User: The target is ribonuclease VapC from Eubacteriales. Which site does the nanobody face?

Target sequence: MRSNGFLLDTTLLIDFLRGREEAVAMLNGLVEEGPLACCPVTVAELFSGAGPDELHRIEELFDALVYHPIDYRTARRAGLYRRDYQRKGITLSISDTLIAAVAVENSLTFLTKNVRHFPMPELAVIEYS

Starting nanobody: EVQLVESGGGLVQPGGSLRLSCAASGFNFRGQYYIGWVRRAPGKGEELVARIILYNGKTYYADSVKGRFTISADISKNTAYLQMNSLRVEDTAVYYCARSNVLGLSVEDVDIWGQGTLVTVSS

Computed backbone of the complex, before any changes:
């Protein structure tokens, strides 16, 4: 059973790969507190923006992270998030709802600069600058 | 106390083999860490020779040793190994066992060092 750890957003991983000192320090600290994890959305986003010189390093990074796939239950939750929030006048992207659903289904804390995209009260979110 | 203790260094002729061991204690040997080997040859800087991700067993090697050196880990014994085959005079160095978290990709990211074990390749 995996119930704890940190789901990393795409921006944090990009900043880390490019050697941004704040991202490097943050991730080095977090690895001591619990497992670092990723999901299919983040994997796809990193590879979609990768230059040829970056592919090997991105693969090494993801080899080292705990991968949480999106099963039916998780996809269903994401769809219901999008539907329910749209009824409240809040349009959430399918990508953000999938990320949120992975985090909730696996009891992960999600790190992001974009907390406004993740209004779900049951989602543990840490905003970082 | 976190410790890495190396053994297995010595004098060997070119073409010979050695097996280095690194006994680890004081941390979770199943965590998201690399264990690896850094060598320092006389008058040269540090070279990251090989590393293994403890979490999943994935390995990486410097081009200078690919096909000759093999890194492995026995999680149940908290021990990593470096099998060095087809040794050359230029492999002469002090070899250090090293730990970094899985995000560390270079020598600068090493946070725990062993004491070092000398490997001399000489006829």
């Amino acid at each position: 059973m995996r119930s704890n750890g940190f789901l990393l957003d795409t921006t944090l991983l990009i900043d880390f790969l490019r050697g941004r000192e704040e991202a490097v320090a943050m991730l080095n600290g977090l690895v001591e507190e619990g497992p670092l994890a990723c999901c299919p959305v983040t994997v796809a986003e990193l590879f979609s923006g990768a230059g040829p010189d970056e592919l090997h390093r991105i693969e090494e990074l993801f080899d080292a992270l705990v991968y949480h796939p999106i099963d039916y239950r998780t996809a269903r939750r994401a769809g219901l998030y999008r539907r329910d929030y749209q009824r409240k006048g809040i349009t959430l992207s399918i990508s953000d709802t999938l990320i949120a659903a992975v985090a909730v289904e696996n009891s992960l804390t999600f790190l992001t600069k974009n907390v406004r995209h993740f209004p779900m009260p049951e989602l543990a979110v840490i905003e970082y600058s | 106390e976190v410790q890495l203790v190396e053994s297995g260094g010595g004098l060997v002729q070119p073409g010979g083999s050695l097996r280095l061991s690194c006994a680890a204690s004081g941390f979770n040997f199943r965590g998201q860490y690399y264990i690896g080997w850094v060598r320092r040859a006389p008058g040269k800087g540090e070279e990251l020779v090989a590393r293994i991700i403890l979490y999943n067993g994935k390995t990486y090697y410097a081009d200078s040793v690919k096909g000759r050196f093999t890194i492995s880990a026995d999680i149940s014994k908290n021990t990593a190994y470096l099998q060095m085959n087809s040794l050359r005079v230029e492999d002469t160095a002090v070899y250090y066992c090293a730990r970094s978290n899985v995000l560390g990709l270079s020598v600068e990211d090493v946070d725990i060092w062993g004491q070092g074990t000398l490997v001399t390749v000489s006829s």

Reply: It faces a largely helical surface that includes Phe16, Leu27, Asn28, Val31, Glu32, Arg57, Glu60, Asp63 and Ala64, with Leu36 and Val66 on strands and Gly34, Pro35 and Leu65 in loops. Numbering runs sequentially along each chain, without an antibody scheme. All structures and binding outcomes here are computed predictions, not measurements.

User: With the starting nanobody as the baseline, what does p.Tyr33His + p.Asp111Asn do?

Reply: Predicted binding is unchanged. In CDR1, Tyr33 hydrogen-bonds to target Glu32, which histidine only grazes. Position 111 in CDR3 has no stable contact either way. Binder Val102 and Leu103 gain packing against target Val31 and Leu65, respectively, perhaps offsetting the lost bond. The baseline stays.

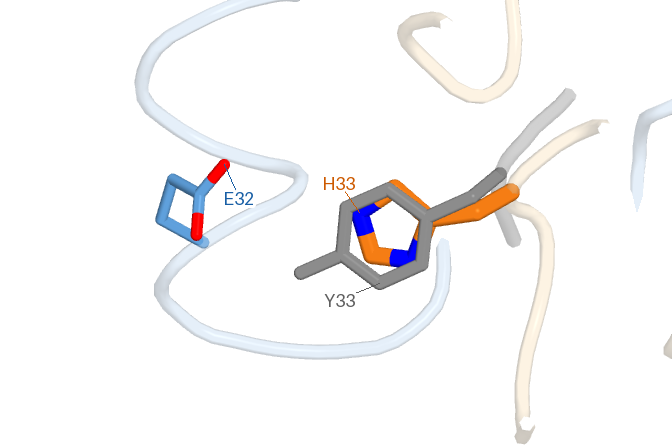
The p.Tyr33His edit beside target Glu32, with the old side chain gray, the new one orange and the target blue. In every panel, a dashed line is a polar contact in that particular model; a bond that most other predictions lack is treated as absent in the text.

User: What about p.Tyr55Ile + p.Leu105Tyr?

Reply: This mutant underperforms in silico. In the baseline, Tyr55 of CDR2 rests on target Val66, and Leu105 of CDR3 on target Arg57. The mutant cannot be placed reliably, so its contacts are unknown and neither edit can be singled out.

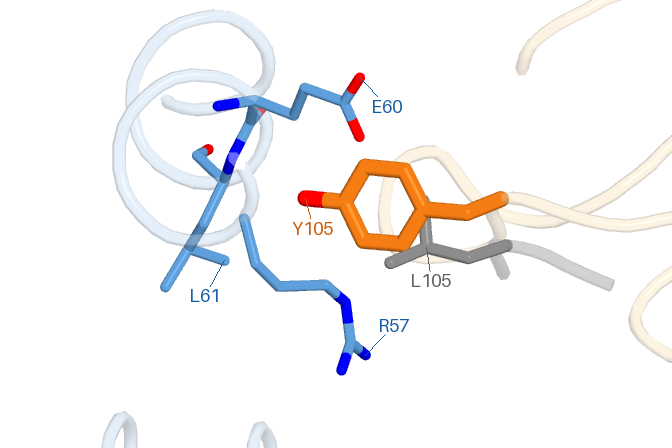
The p.Leu105Tyr edit with target Arg57, Glu60 and Leu61.

User: And p.Arg51His + p.Val102Met?

Reply: The pair is predicted to impair binding. Arg51 in CDR2 forms a salt bridge with target Glu60, while Val102 in CDR3 sits against target Ala64. Histidine is shorter and mostly neutral, and methionine needs more room, but without a dependable pose these are only possible causes.

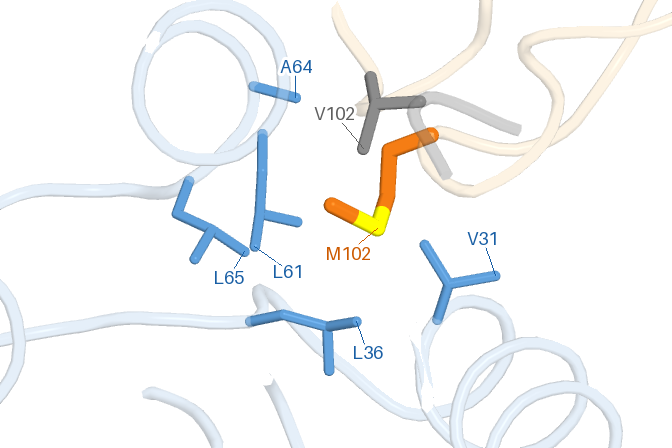
The p.Val102Met edit with target Val31, Leu36, Leu61, Ala64 and Leu65.

User: How does p.Phe29Ser + p.Tyr55Asp fare?

Reply: Predicted binding is reduced, and the placement is uncertain. Phe29 in CDR1 has no lasting target contact. Aspartate at binder position 55 replaces the ring lying on target Val66 with a small charged group, plausibly a poor match for that nonpolar neighbor.

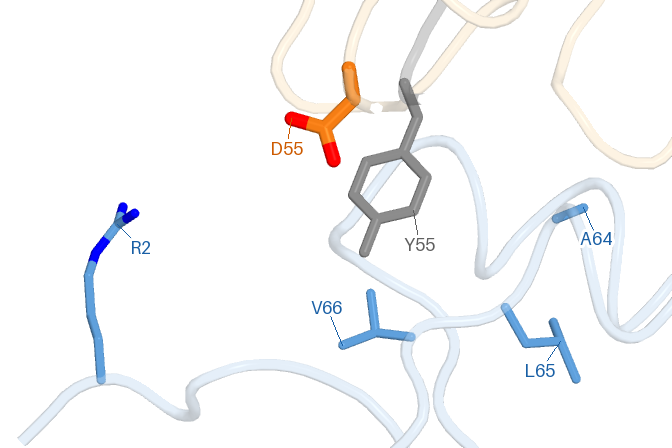
The p.Tyr55Asp edit with target Arg2, Ala64, Leu65 and Val66.

User: What happens with p.Ile53Val + p.Tyr55Arg?

Reply: It underperforms in silico. These CDR2 positions originally lie against target Ala64 and Val66, respectively. Shortening one and charging the other may weaken nonpolar packing, though no trustworthy pose shows this.

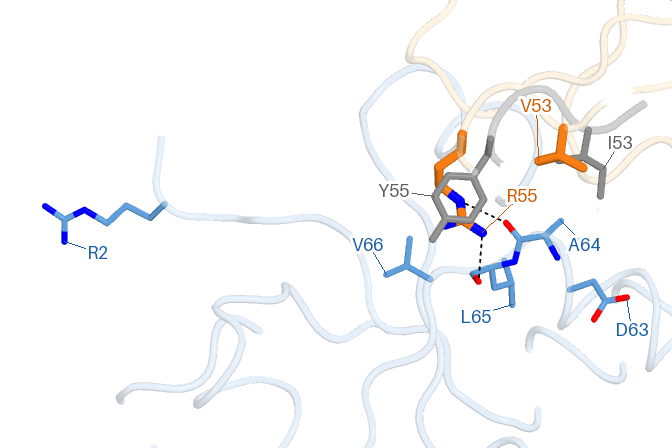
The p.Ile53Val + p.Tyr55Arg edits with target Asp63, Ala64 and Val66.

User: And p.Gln32Leu + p.Tyr55Leu?

Reply: Predicted binding is about the same, although the nanobody shifts. Gln32 in CDR1 originally touches target Pro35 and hydrogen-bonds to the backbone of Leu36 and Ala64. Leu32 instead meets the target's hydrophobic Phe16 and Leu27, with a backbone hydrogen bond to its Asn28. Binder position 55 moves from target Val66 to Val31. Other contacts are traded too, with no net advantage, so the baseline stays.

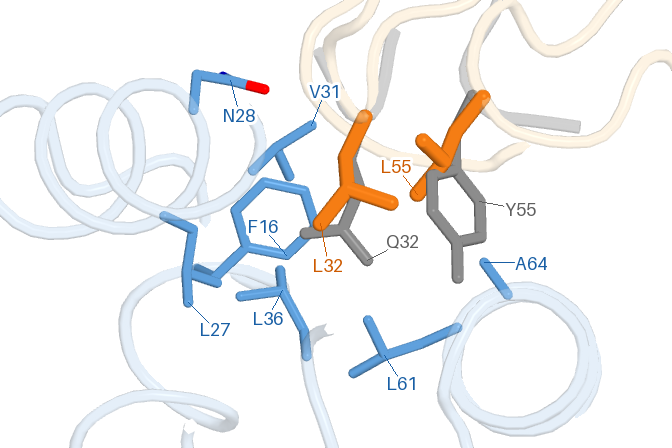
The p.Gln32Leu + p.Tyr55Leu edits with target Phe16, Leu27, Asn28 and Val31, the old binder overlaid on the new pose.

User: What does p.Asn56Gln + p.Leu105His do?

Reply: It is predicted to impair binding. Asn56 in CDR2 hydrogen-bonds to the backbone of target Asp63, and glutamine may be too long for that geometry. The leucine against target Arg57 changes too, and the mutant's pose is too uncertain to separate the effects.

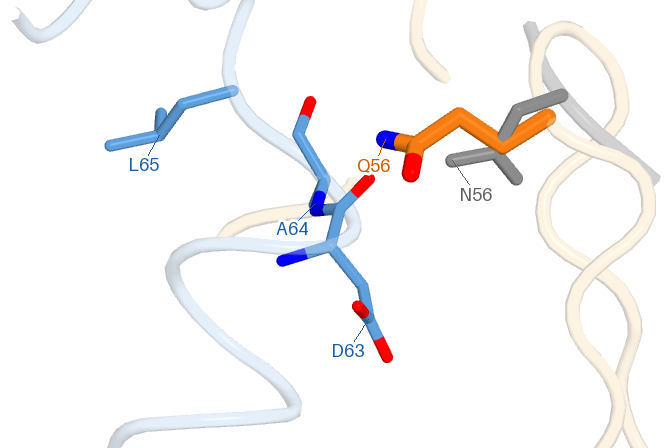
The p.Asn56Gln edit with target Asp63, Ala64 and Leu65, the mutant overlaid on the baseline pose.

User: How about p.Gln32Val + p.Asn56Tyr?

Reply: Predicted binding is reduced. Both original side chains hydrogen-bond to the target backbone. Valine's cannot, and tyrosine may be too bulky beside target Asp63. No reliable pose emerges to show which matters.

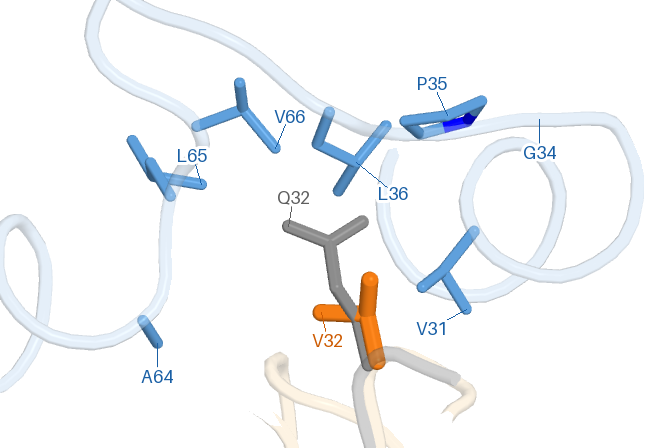
The p.Gln32Val edit with target Pro35, Leu36 and Ala64, the mutant overlaid on the baseline pose.

User: And p.Asn56His + p.Asn101His?

Reply: The mutant underperforms in silico and has no clear placement. Asn101 in CDR3 hydrogen-bonds to target Asn28 and leans on Val31. Histidine rings may fail to reproduce the fit of the small amides, there or at the target's Asp63 backbone.

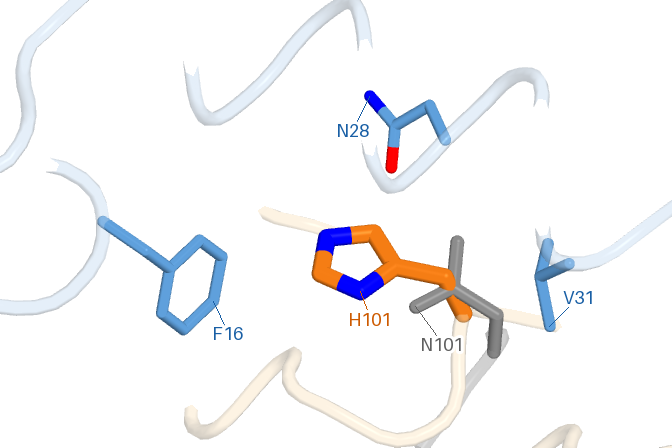
The p.Asn101His edit with target Phe16, Asn28 and Val31.

User: What about p.Phe29Ser + p.Val110Ile?

Reply: Predicted binding is unchanged, so the baseline stays. Neither position, in CDR1 and CDR3 respectively, engages the target steadily before or after. The binder's own Asn28 gains a hydrogen bond to the backbone of target Glu32, while binder Arg51 loses its bridge to target Glu60 and binder Ile53 leaves target Ala64.

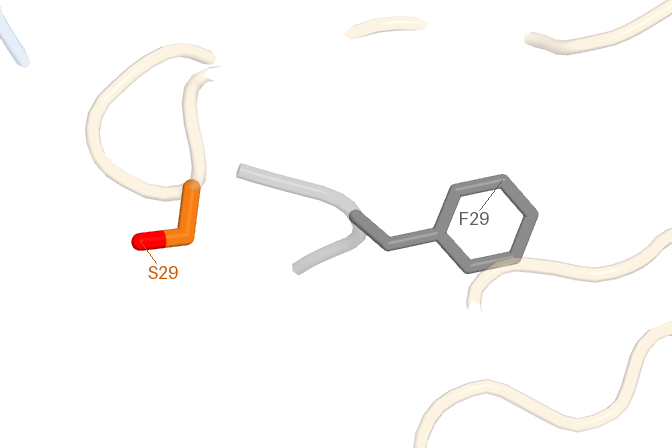
The p.Phe29Ser edit, the old binder overlaid on the new pose, with no target residue near enough to draw.

User: How does p.Asn101Asp + p.Val102Ala compare?

Reply: These edits are predicted to impair binding. Aspartate would bring a charge beside the target's nonpolar Val31, and alanine offers less surface to its Ala64. Both explanations are inferences, since the mutant's position is unresolved.

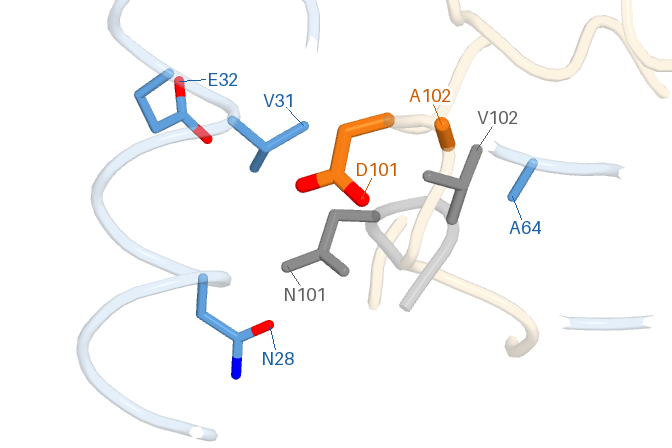
The p.Asn101Asp + p.Val102Ala edits with target Asn28, Val31, Glu32 and Ala64.

User: And p.Lys58Arg + p.Asn101Tyr?

Reply: Predicted binding is reduced, with no dependable pose. Lys58 in CDR2 forms a salt bridge with target Asp63, and arginine preserves the charge. Tyrosine is the more drastic change and may not fit against target Asn28 and Val31, but its effect is not isolated.

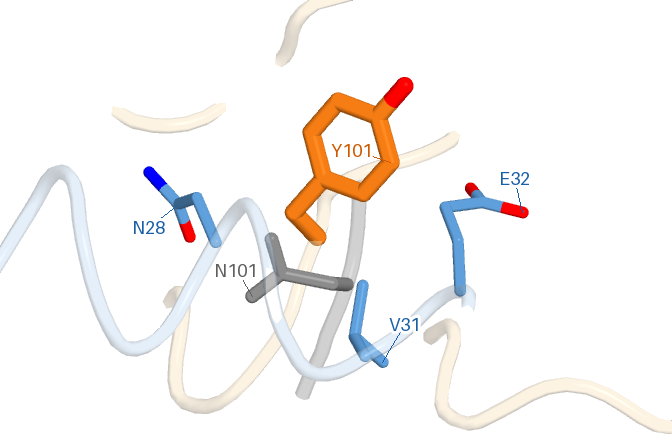
The p.Asn101Tyr edit with target Asn28, Val31 and Glu32.

User: What happens with p.Arg99Asp + p.Leu105Tyr?

Reply: It underperforms in silico by a wide margin. Arg99 in CDR3 only brushes target Glu32, but reversing its charge could cause repulsion or disturb the loop. Tyrosine again replaces the leucine beside target Arg57. With no credible placement, contacts cannot explain the size of the drop.

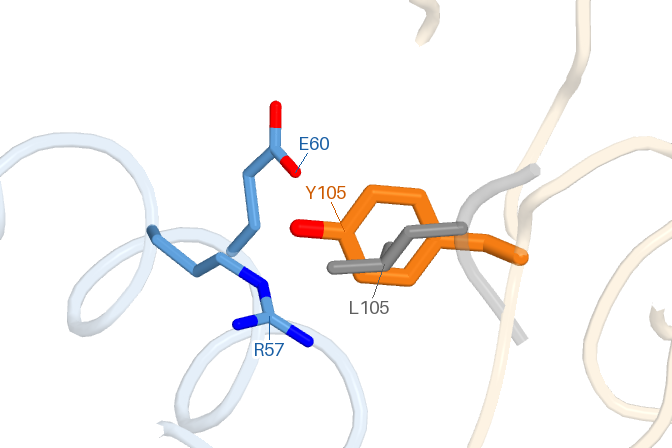
The p.Leu105Tyr edit with target Arg57 and Glu60, the mutant overlaid on the baseline pose.

User: How about p.Tyr55Phe + p.Leu105Arg?

Reply: Predicted binding is improved, and this mutant becomes the baseline. Lacking tyrosine's hydroxyl, binder Phe55 lies against target Ala64 and Leu65 as well as Val66. Binder position 105 exchanges packing on target Arg57 for a salt bridge with Glu60. Broader ring contact, charge pairing or both may outweigh binder Ile53 slipping off target Ala64.

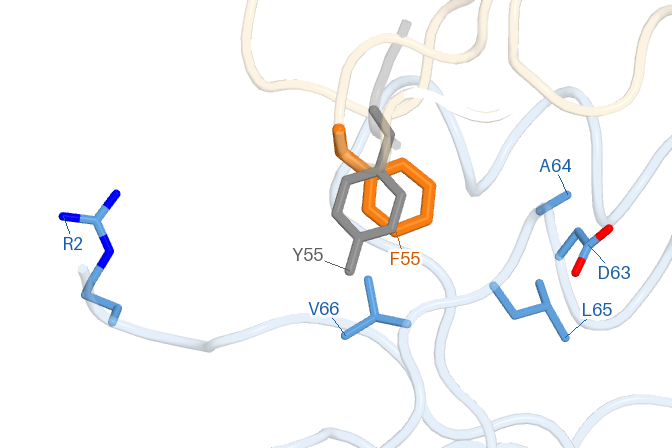
The p.Tyr55Phe edit with target Ala64, Leu65 and Val66.

User: And p.Phe55His + p.Val110Ile?

Reply: It outperforms the new baseline in silico, and both edits carry forward. Binder His55 keeps a ring against target Val66 and adds a hydrogen bond to the Ala64 backbone, which phenylalanine's side chain cannot make. Binder Gln32 loses its hydrogen bonds to the target backbone, but it and Leu103 gain contact with target Val31. Position 110 still makes no stable contact, so histidine is the likelier contributor, though unproven.

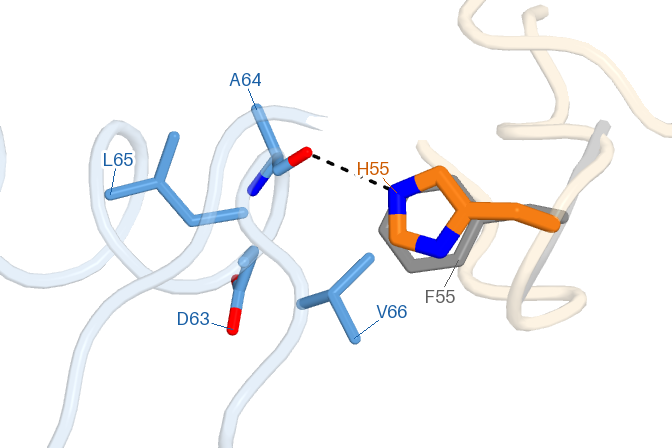
The p.Phe55His edit with target Asp63, Ala64, Leu65 and Val66.

User: What does p.Lys58Arg + p.Asn101Thr do?

Reply: Predicted binding is sharply reduced. Binder Arg58 keeps the packing and salt bridge with target Asp63. Binder Thr101 still touches target Val31 but lacks the hydrogen bond to target Asn28, which also loses contact with binder Leu103. This suggests that the hold on Asn28 matters, although the arginine could share responsibility.

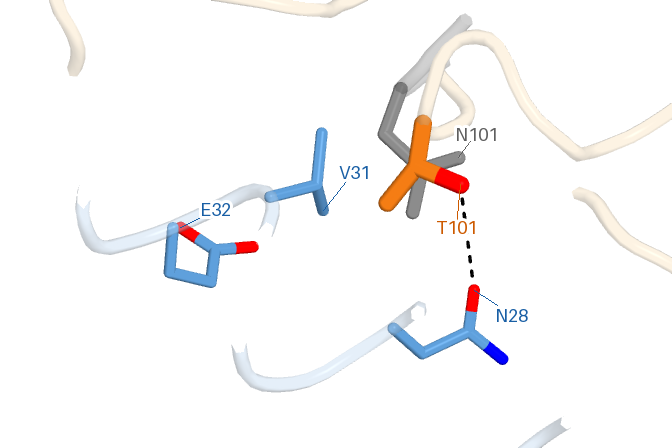
The p.Asn101Thr edit with target Asn28, Val31 and Glu32.

User: What about p.Tyr34Trp + p.Ile53Leu?

Reply: The pair is predicted to improve binding, and both edits are kept. Binder Ile53 only skims target Asp63 and Ala64, whereas the differently branched leucine settles against Asp63. Binder His55 moves its hydrogen bond to the target's Asp63 backbone and packs against Ala64, and binder Arg105 gains contact with target Arg57. Position 34 in CDR1 has no steady contact either way, so any contribution is probably indirect.

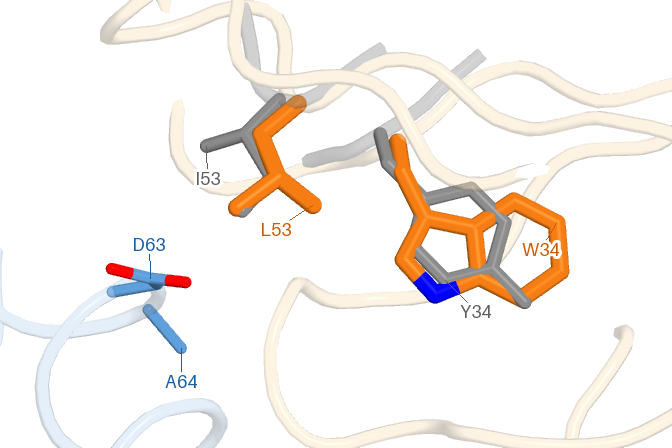
The p.Tyr34Trp + p.Ile53Leu edits with target Asp63 and Ala64.

User: Which design ranks highest overall?

Reply: The one carrying p.Tyr34Trp + p.Ile53Leu + p.Tyr55His + p.Leu105Arg + p.Val110Ile. It far outperforms the start in silico, and its interface is predicted with moderate confidence.

Final sequence: EVQLVESGGGLVQPGGSLRLSCAASGFNFRGQYWIGWVRRAPGKGEELVARILLHNGKTYYADSVKGRFTISADISKNTAYLQMNSLRVEDTAVYYCARSNVLGRSVEDIDIWGQGTLVTVSS

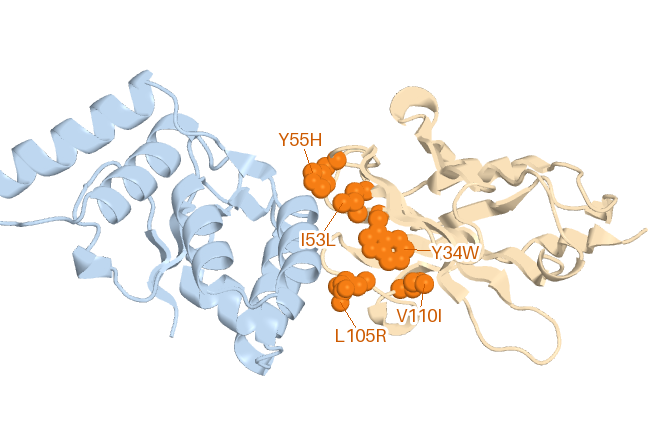
The whole final complex, with the target pale blue, the binder pale orange and side chains that differ from the start as orange spheres.

User: So what does this target want from a binder?

Reply: The predictions favor positive and hydrogen-bonding partners for the target's acidic Glu60 and Asp63. Binder Arg51 and Arg105 pair with Glu60, although Arg105 sits near the like-charged target Arg57. Binder Lys58 and Tyr60 engage Asp63, with Leu53 packed alongside. The target backbone there is matched by a small amide at binder position 56 and a compact polar ring at 55.

The nonpolar surface favors aliphatic side chains: binder Leu103 against target Phe16, Leu27, Val31 and Leu36, and binder Val102 against target Ala64. Beside them, binder Asn101 hydrogen-bonds to target Asn28, while binder Gln32 covers target Val31 and Pro35.

The predictions argue against replacing binder Asn56 or Asn101, and against a charge at 55, tyrosine or histidine at 105, or aspartate at 99. Mutants altering binder Arg51, Lys58 or Val102 also fall behind. Every edit comes paired with another, so these preferences for individual positions remain inferences.